The target is a YozE SAM-like domain-containing protein from Bacilli, possibly just one domain of it: MKPFYQYIQKHRNSSGTSQDSKSQLAELIYLDGDFPKTATDFTSISDYIELNSRYSQWVSQFDELWQAYLNND

The starting binder is a nanobody (VHH): QVQLVESGGGLVQAGGSLRLSCAASGYIDGIRRMGWFRQAPGKEREGVAAMRLFFGTPLYADSVKGRFTISRDKGKNTVYLQMDSLKPEDTATYYCAAKDLRRRLLEYGHWGQGTQVTVSS

Co-folded model of the target and the binder:
């Protein structure tokens, strides 16, 4: 199973609008140098994201991407 | 069917302390994580602290590390937030929240009504 960080790269720049929330979250994750880049498990990634203020508005988008990650691997 | 009731909020001077409590009742068999969130007027709700109820390291937002401590009683039905060295920036409505980690969701599904914390300078 590839790391979630690697998985979300296909969602970057996925639409012609800046309003695509999944693409915006994917870009935020890509640019986060501290993101757990080798993690494949929900607990490691959710513990990092849940209380990190840069992600506070992206909770529902994360849950959608996580479900897609589990289904597309 | 899960009820969360916060208590312990109030008015305190900067540098002071408060201890918040959150009692969980109802159908709680599936609840595995509880946390504290806060929202100040005009701002988005933000996470403050969280913990897994059976084992696990407490988690904290960077803005409260070293000042706030989350804990629980051995009954697993109550979590606490000890807030020390309070600053005016900590003024907000504080919410207790809970979720069942079996669904692998970041979003919390159960919320209390909130308790006001006001820190005066």
């Amino acid at each position: 199973m590839k790391p979630f960080y690697q998985y979300i790269q296909k969602h970057r720049n996925s639409s012609g609008t800046s309003q695509d929330s999944k693409s915006q979250l994917a870009e935020l994750i890509y640019l986060d140098g501290d993101f757990p880049k080798t993690a494949t498990d929900f607990t490691s990634i959710s513990d990092y994201i849940e209380l990190n203020s840069r992600y506070s508005q992206w909770v529902s988008q994360f849950d959608e991407l996580w479900q897609a990650y589990l289904n597309n691997d | 069917q899960v009820q969360l009731v916060e208590s312990g909020g109030g008015l305190v001077q900067a540098g002071g302390s408060l201890r918040l409590s959150c009692a969980a009742s109802g159908y709680i068999d599936g609840i595995r994580r509880m946390g504290w969130f806060r929202q100040a007027p005009g701002k988005e709700r933000e996470g403050v602290a969280a913990m897994r109820l059976f084992f696990g390291t407490p988690l904290y937002a960077d803005s409260v590390k070293g000042r706030f401590t989350i804990s629980r009683d051995k009954g697993k039905n109550t979590v606490y937030l000890q807030m020390d060295s309070l600053k005016p920036e900590d003024t907000a409505t504080y919410y207790c929240a809970a979720k069942d980690l079996r669904r692998r969701l970041l979003e919390y599904g159960h919320w209390g009504q909130g308790t006001q914390v006001t820190v005066s300078s």

The site on the target is mostly helical. It mixes hydrophobic residues (F42, I49, L51, V59, F62, W66) with acidic ones (D47, E50, D63) and the polar T43 and S46, while loops add S53, S56 and Q57. Numbering runs sequentially along each chain, with no antibody scheme. All structures and binding changes here are computed, not measured. Each variant is built on the best design so far, the template, and compared with it.

I'd call R33K, in the binder's CDR1, a big winner for predicted binding. The starting design cannot be placed reliably on the target, whereas this variant settles with K33 forming salt bridges to target D47 and E50. Both side chains are positive, so the slimmer lysine probably fits better between these acids. This variant becomes the template.

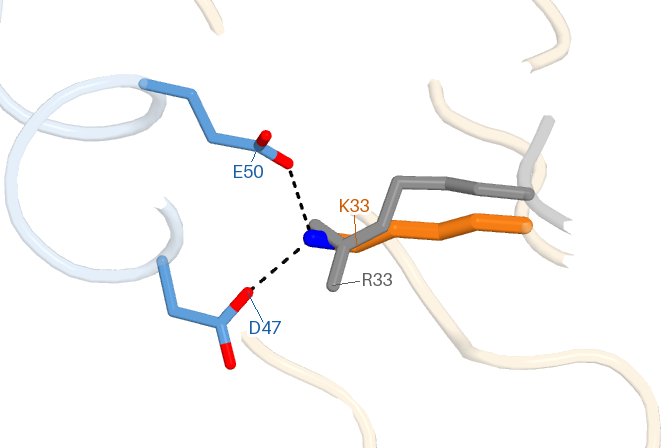
R33K beside target D47 and E50, with the old side chain gray, the new one orange and target residues blue. In every panel, a dashed line is a polar contact in that particular model; only those that persist from model to model count as bonds in the text.

If I had to sum up the prediction for Y108F, in CDR3, it'd be much worse. Y108 rests against target E50 and hydrogen-bonds to it, and with phenylalanine no dependable complex emerges. Only the hydroxyl is removed, which suggests that this bond matters greatly.

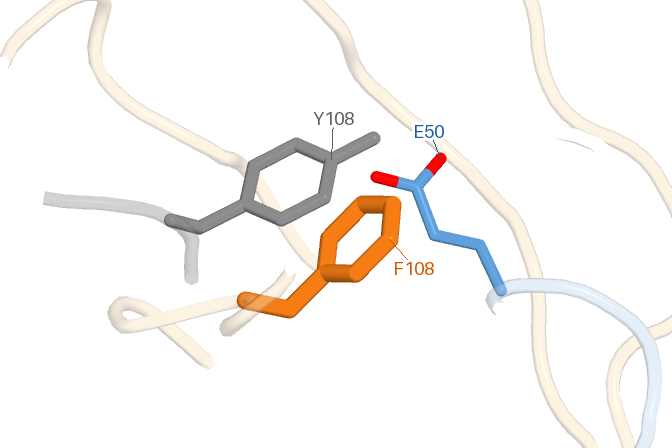
Y108F beside target E50.

In the R104S variant, also in CDR3, modelled recognition of the target is far poorer. R104 lies against target F42, and with serine the binder's placement becomes uncertain. Arginine's long side chain can cover an aromatic ring that serine is probably too short to reach.

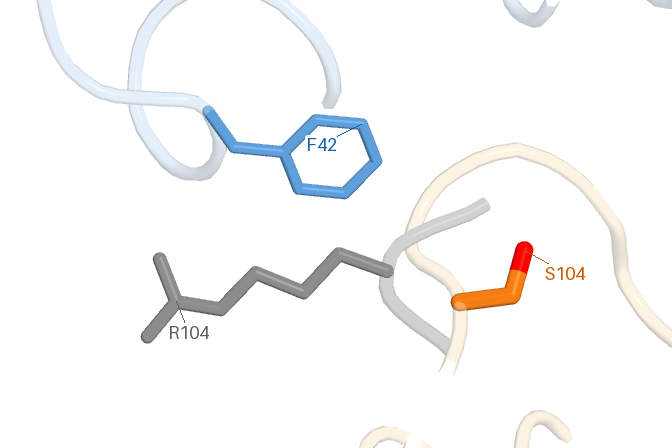
R104S laid onto the template's pose, with target F42.

According to the prediction, the CDR3 variant L106H binds far worse than the template. L106 nestles among target S46, I49, E50, V59 and F62, while its backbone hydrogen-bonds to D63. Histidine yields no reliable arrangement, plausibly because a polar ring suits this largely greasy pocket poorly.

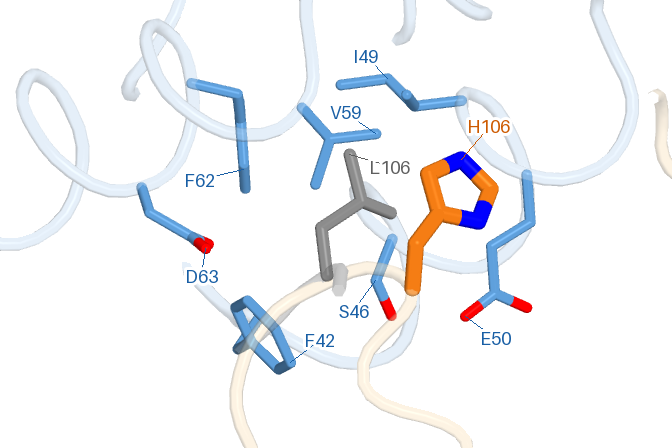
L106H among target residues including I49, V59 and F62.

With R52L, in CDR2, predicted affinity falls sharply. R52 forms a salt bridge with target D47. Leucine can offer that acid neither a charge nor a hydrogen bond, which may be why the variant finds no settled position.

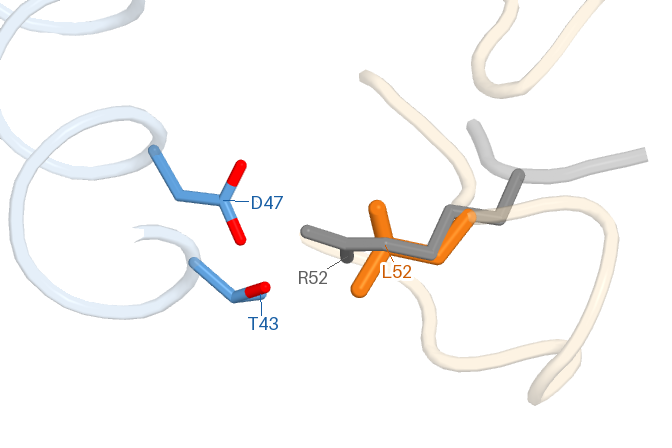
R52L near target T43 and D47.

I'd call R52Q a loser for predicted binding. The salt bridge to target D47 again goes, and the complex is again uncertain. The drop is smaller than with leucine, perhaps because a polar amide is more tolerable beside an acid.

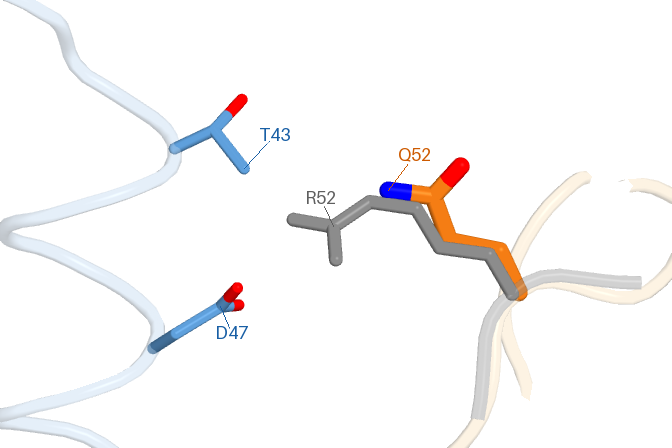
R52Q near target T43 and D47.

In a word, the prediction for R52Y is better. Tyrosine replaces the salt bridge with a hydrogen bond to target D47 and also presses against that residue. Position 52 therefore needs no positive charge, and a rigid ring bearing a donor seems to supply a fit that leucine and glutamine lack. The template now carries R33K and R52Y.

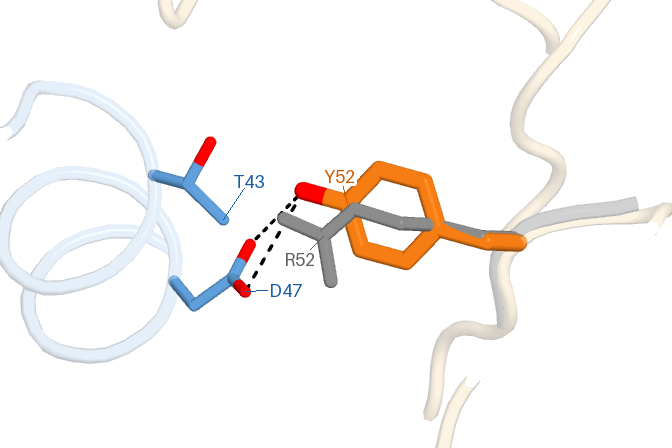
R52Y near target T43 and D47.

In the L106I variant, computed recognition is poorer. Isoleucine keeps leucine's contacts, including the backbone bond to target D63, and adds target F42. The contacts don't explain the loss, though branching closer to the backbone may fit less comfortably.

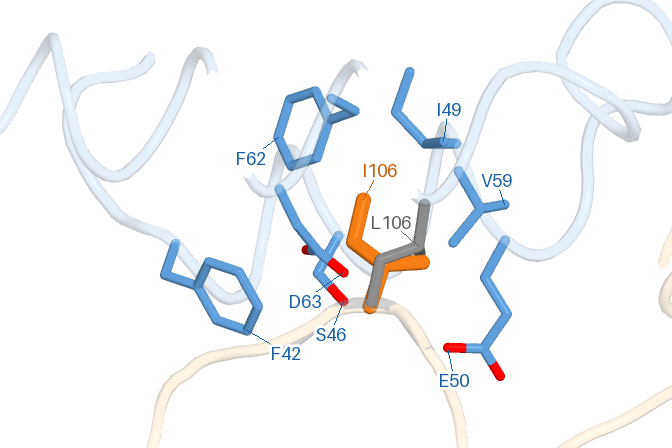
L106I among target residues including F42, V59 and D63.

The Y108S variant is predicted to bind far worse than the template. Tyrosine's hold on target E50 gives way to an unresolved complex. Serine has a hydroxyl too, but presumably cannot carry it far enough or replace the ring's surface.

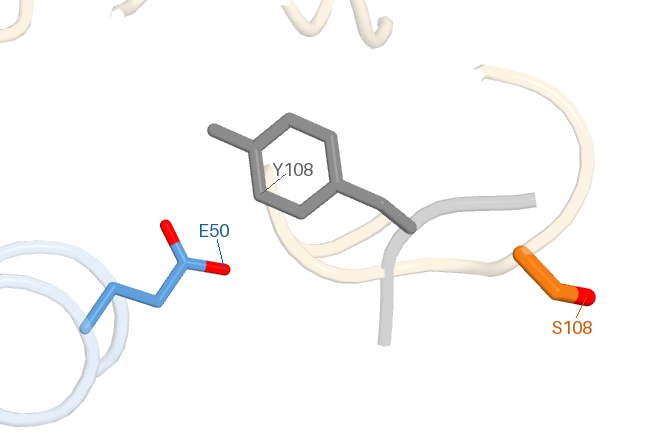
Y108S beside target E50.

With Y108P, expected affinity falls steeply. Proline has neither the aromatic ring nor the hydroxyl that meet target E50, and no trustworthy placement results. Its constrained backbone may also reshape CDR3.

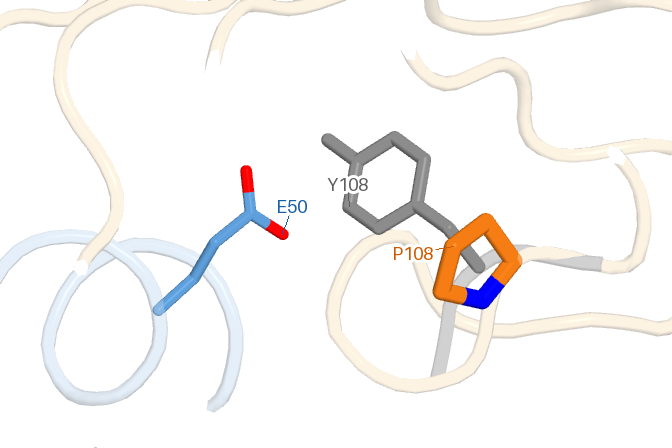
Y108P laid onto the template's pose, with target E50.

I'd call L106Y a heavy loser for modelled binding. Leucine sits in the pocket around target V59 and F62, whereas the tyrosine variant has no clear way of docking. The ring is likely too bulky for that space.

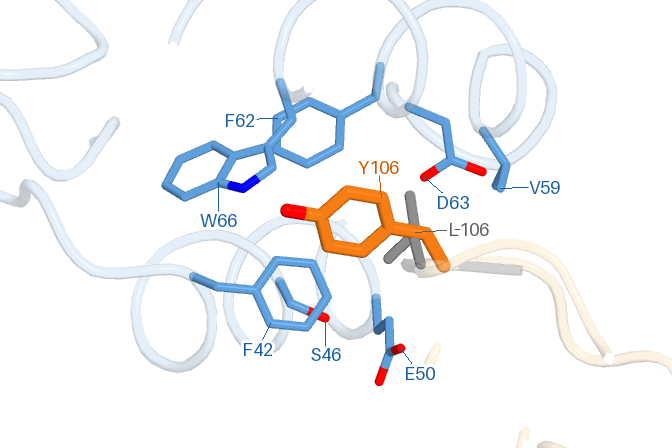
L106Y among target residues including V59, F62 and W66.

If I had to sum up the computed result for E107Q, in CDR3, in a word, it'd be better. Both residues touch target V59 and hydrogen-bond through the backbone to D63, but glutamate also puts a negative charge near that acid. The similarly sized, neutral glutamine probably relieves the repulsion. Although the binder's L106 loses contact with target I49, E107Q joins R33K and R52Y in the template.

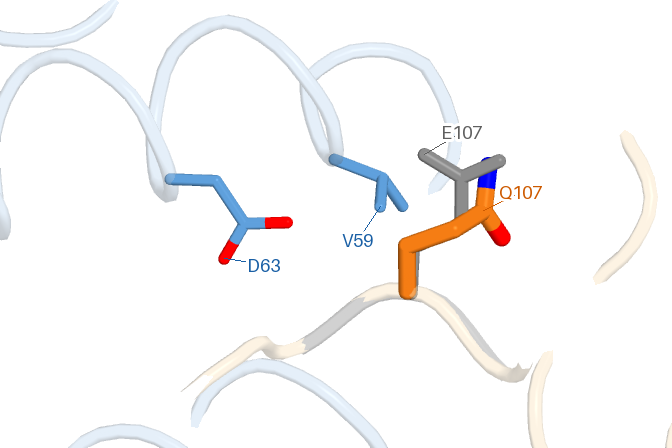
E107Q beside target V59 and D63.

In the L106R variant, predicted recognition is much poorer. Leucine now contacts target S46, E50, V59 and F62, and with arginine the model cannot place the binder convincingly. Despite the nearby acids, burying a long, charged side chain here appears costly.

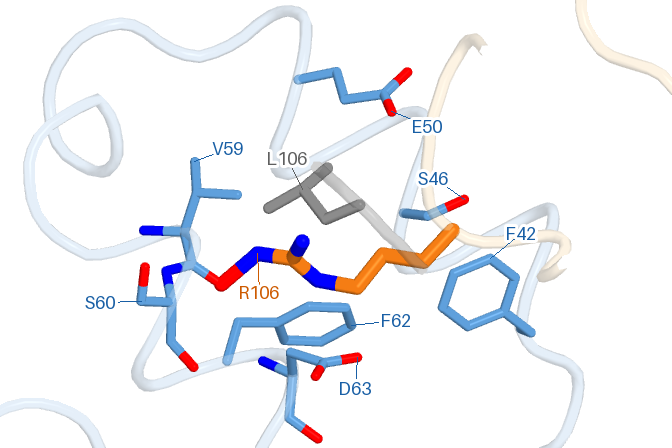
L106R among target residues including E50, F62 and D63.

According to the prediction, the CDR3 variant L105S binds worse than the template. Leucine leans on target D63, while serine hydrogen-bonds to it. Elsewhere in the binder, L106 regains target I49, but Q107 loses its backbone bond to D63. The new contacts apparently do not repay the lost packing and backbone bond.

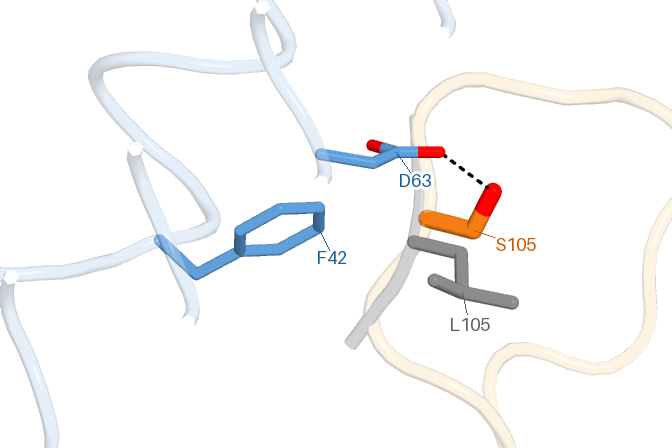
L105S near target F42 and D63.

With L59Y, in CDR2, computed affinity falls a long way. Like leucine, tyrosine touches target D47 and L51, and it adds a hydrogen bond to D47. However, the binder's framework loses contact, with F37 leaving target E50 and E46 leaving target S53. The larger ring may shift the nanobody, so that a local gain costs more elsewhere.

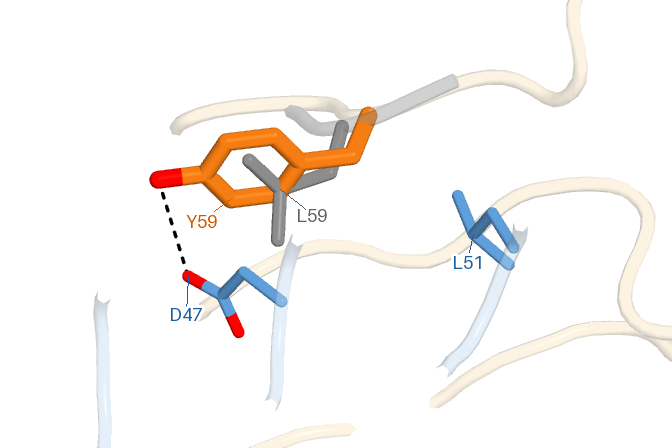
L59Y beside target D47 and L51.

I'd call L106I, tried again now that the template has Q107, a loser for predicted binding. Isoleucine retains leucine's contacts and adds packing against target I49 and D63, while the binder's Q107 gains contact with target S60 and a further hydrogen bond to D63. These gains leave the result unexplained, and show that more contacts need not mean a better design.

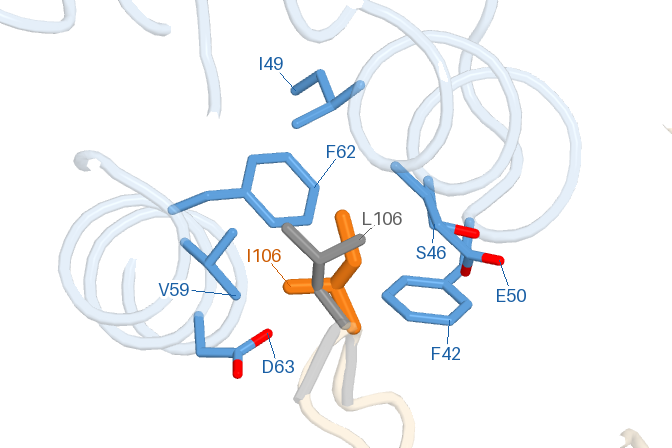
L106I among target residues including I49, F62 and D63.

Summed up briefly, the prediction for Y108R is far worse. Arginine could in principle pair with target E50, yet replacing tyrosine's packing and hydrogen bond leaves no dependable complex. Shape seems to matter more here than opposite charge.

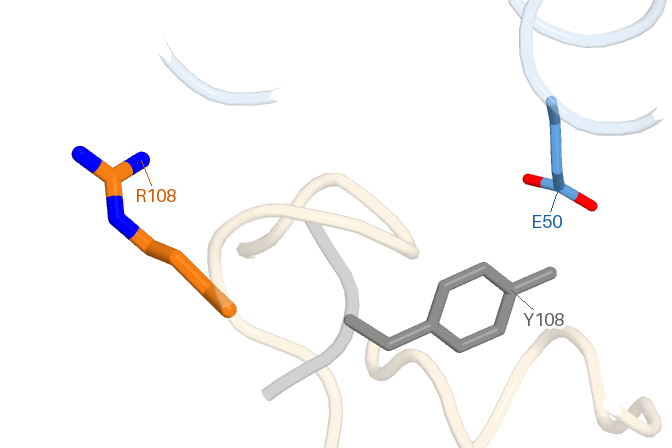
Y108R laid onto the template's pose, with target E50.

In the Y108D variant, modelled recognition is far poorer. The tyrosine that engages target E50 is gone, and the binder's position becomes uncertain. Aspartate is short and brings a negative charge to an acidic surface, likely adding repulsion to the lost fit.

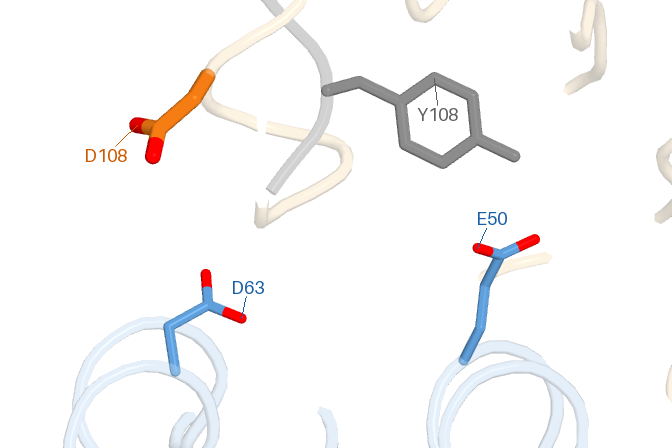
Y108D near target E50 and D63.

The best design overall carries R33K, R52Y and E107Q. It has a confidently modelled interface and is predicted to bind far better than the start: QVQLVESGGGLVQAGGSLRLSCAASGYIDGIRKMGWFRQAPGKEREGVAAMYLFFGTPLYADSVKGRFTISRDKGKNTVYLQMDSLKPEDTATYYCAAKDLRRRLLQYGHWGQGTQVTVSS

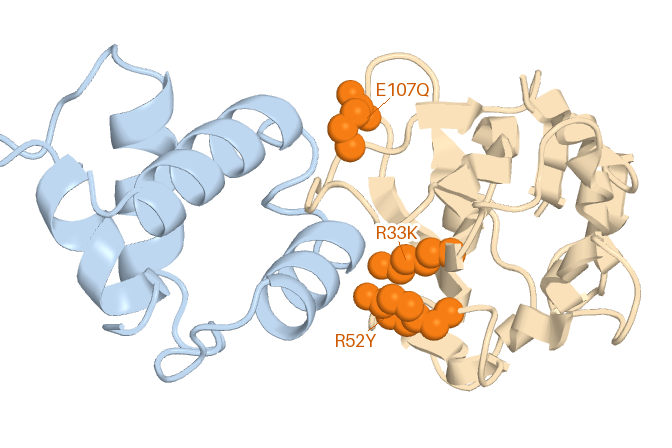
The whole final complex, with the target pale blue, the binder pale orange and the side chains changed by R33K, R52Y and E107Q as orange spheres.

The predictions favor a binder that meets target D47 and E50 with well-fitted positive charges and hydrogen-bond donors. In the binder, K33 bridges to both acids, K99 pairs with E50, and tyrosines at 52 and 108 combine packing with hydrogen bonds to D47 and E50, respectively. CDR3 also covers the hydrophobic patch, where the preferred residues are a long arginine at 104 against target F42, leucine at 105, leucine at 106 in the pocket by target V59 and F62, and neutral glutamine at 107. The backbone at 106 and 107 bonds to target D63. The binder's L59 and framework residues F37, E44, E46 and A61 complete the interface.

The same predictions argue against an acid near target D63, any tested replacement for the binder's L106 or Y108, serine at 104 or 105, leucine or glutamine at 52, and a bulky tyrosine at 59. They favor matching this acidic surface in both charge and shape, and judging each new contact by what the rest of the interface gives up.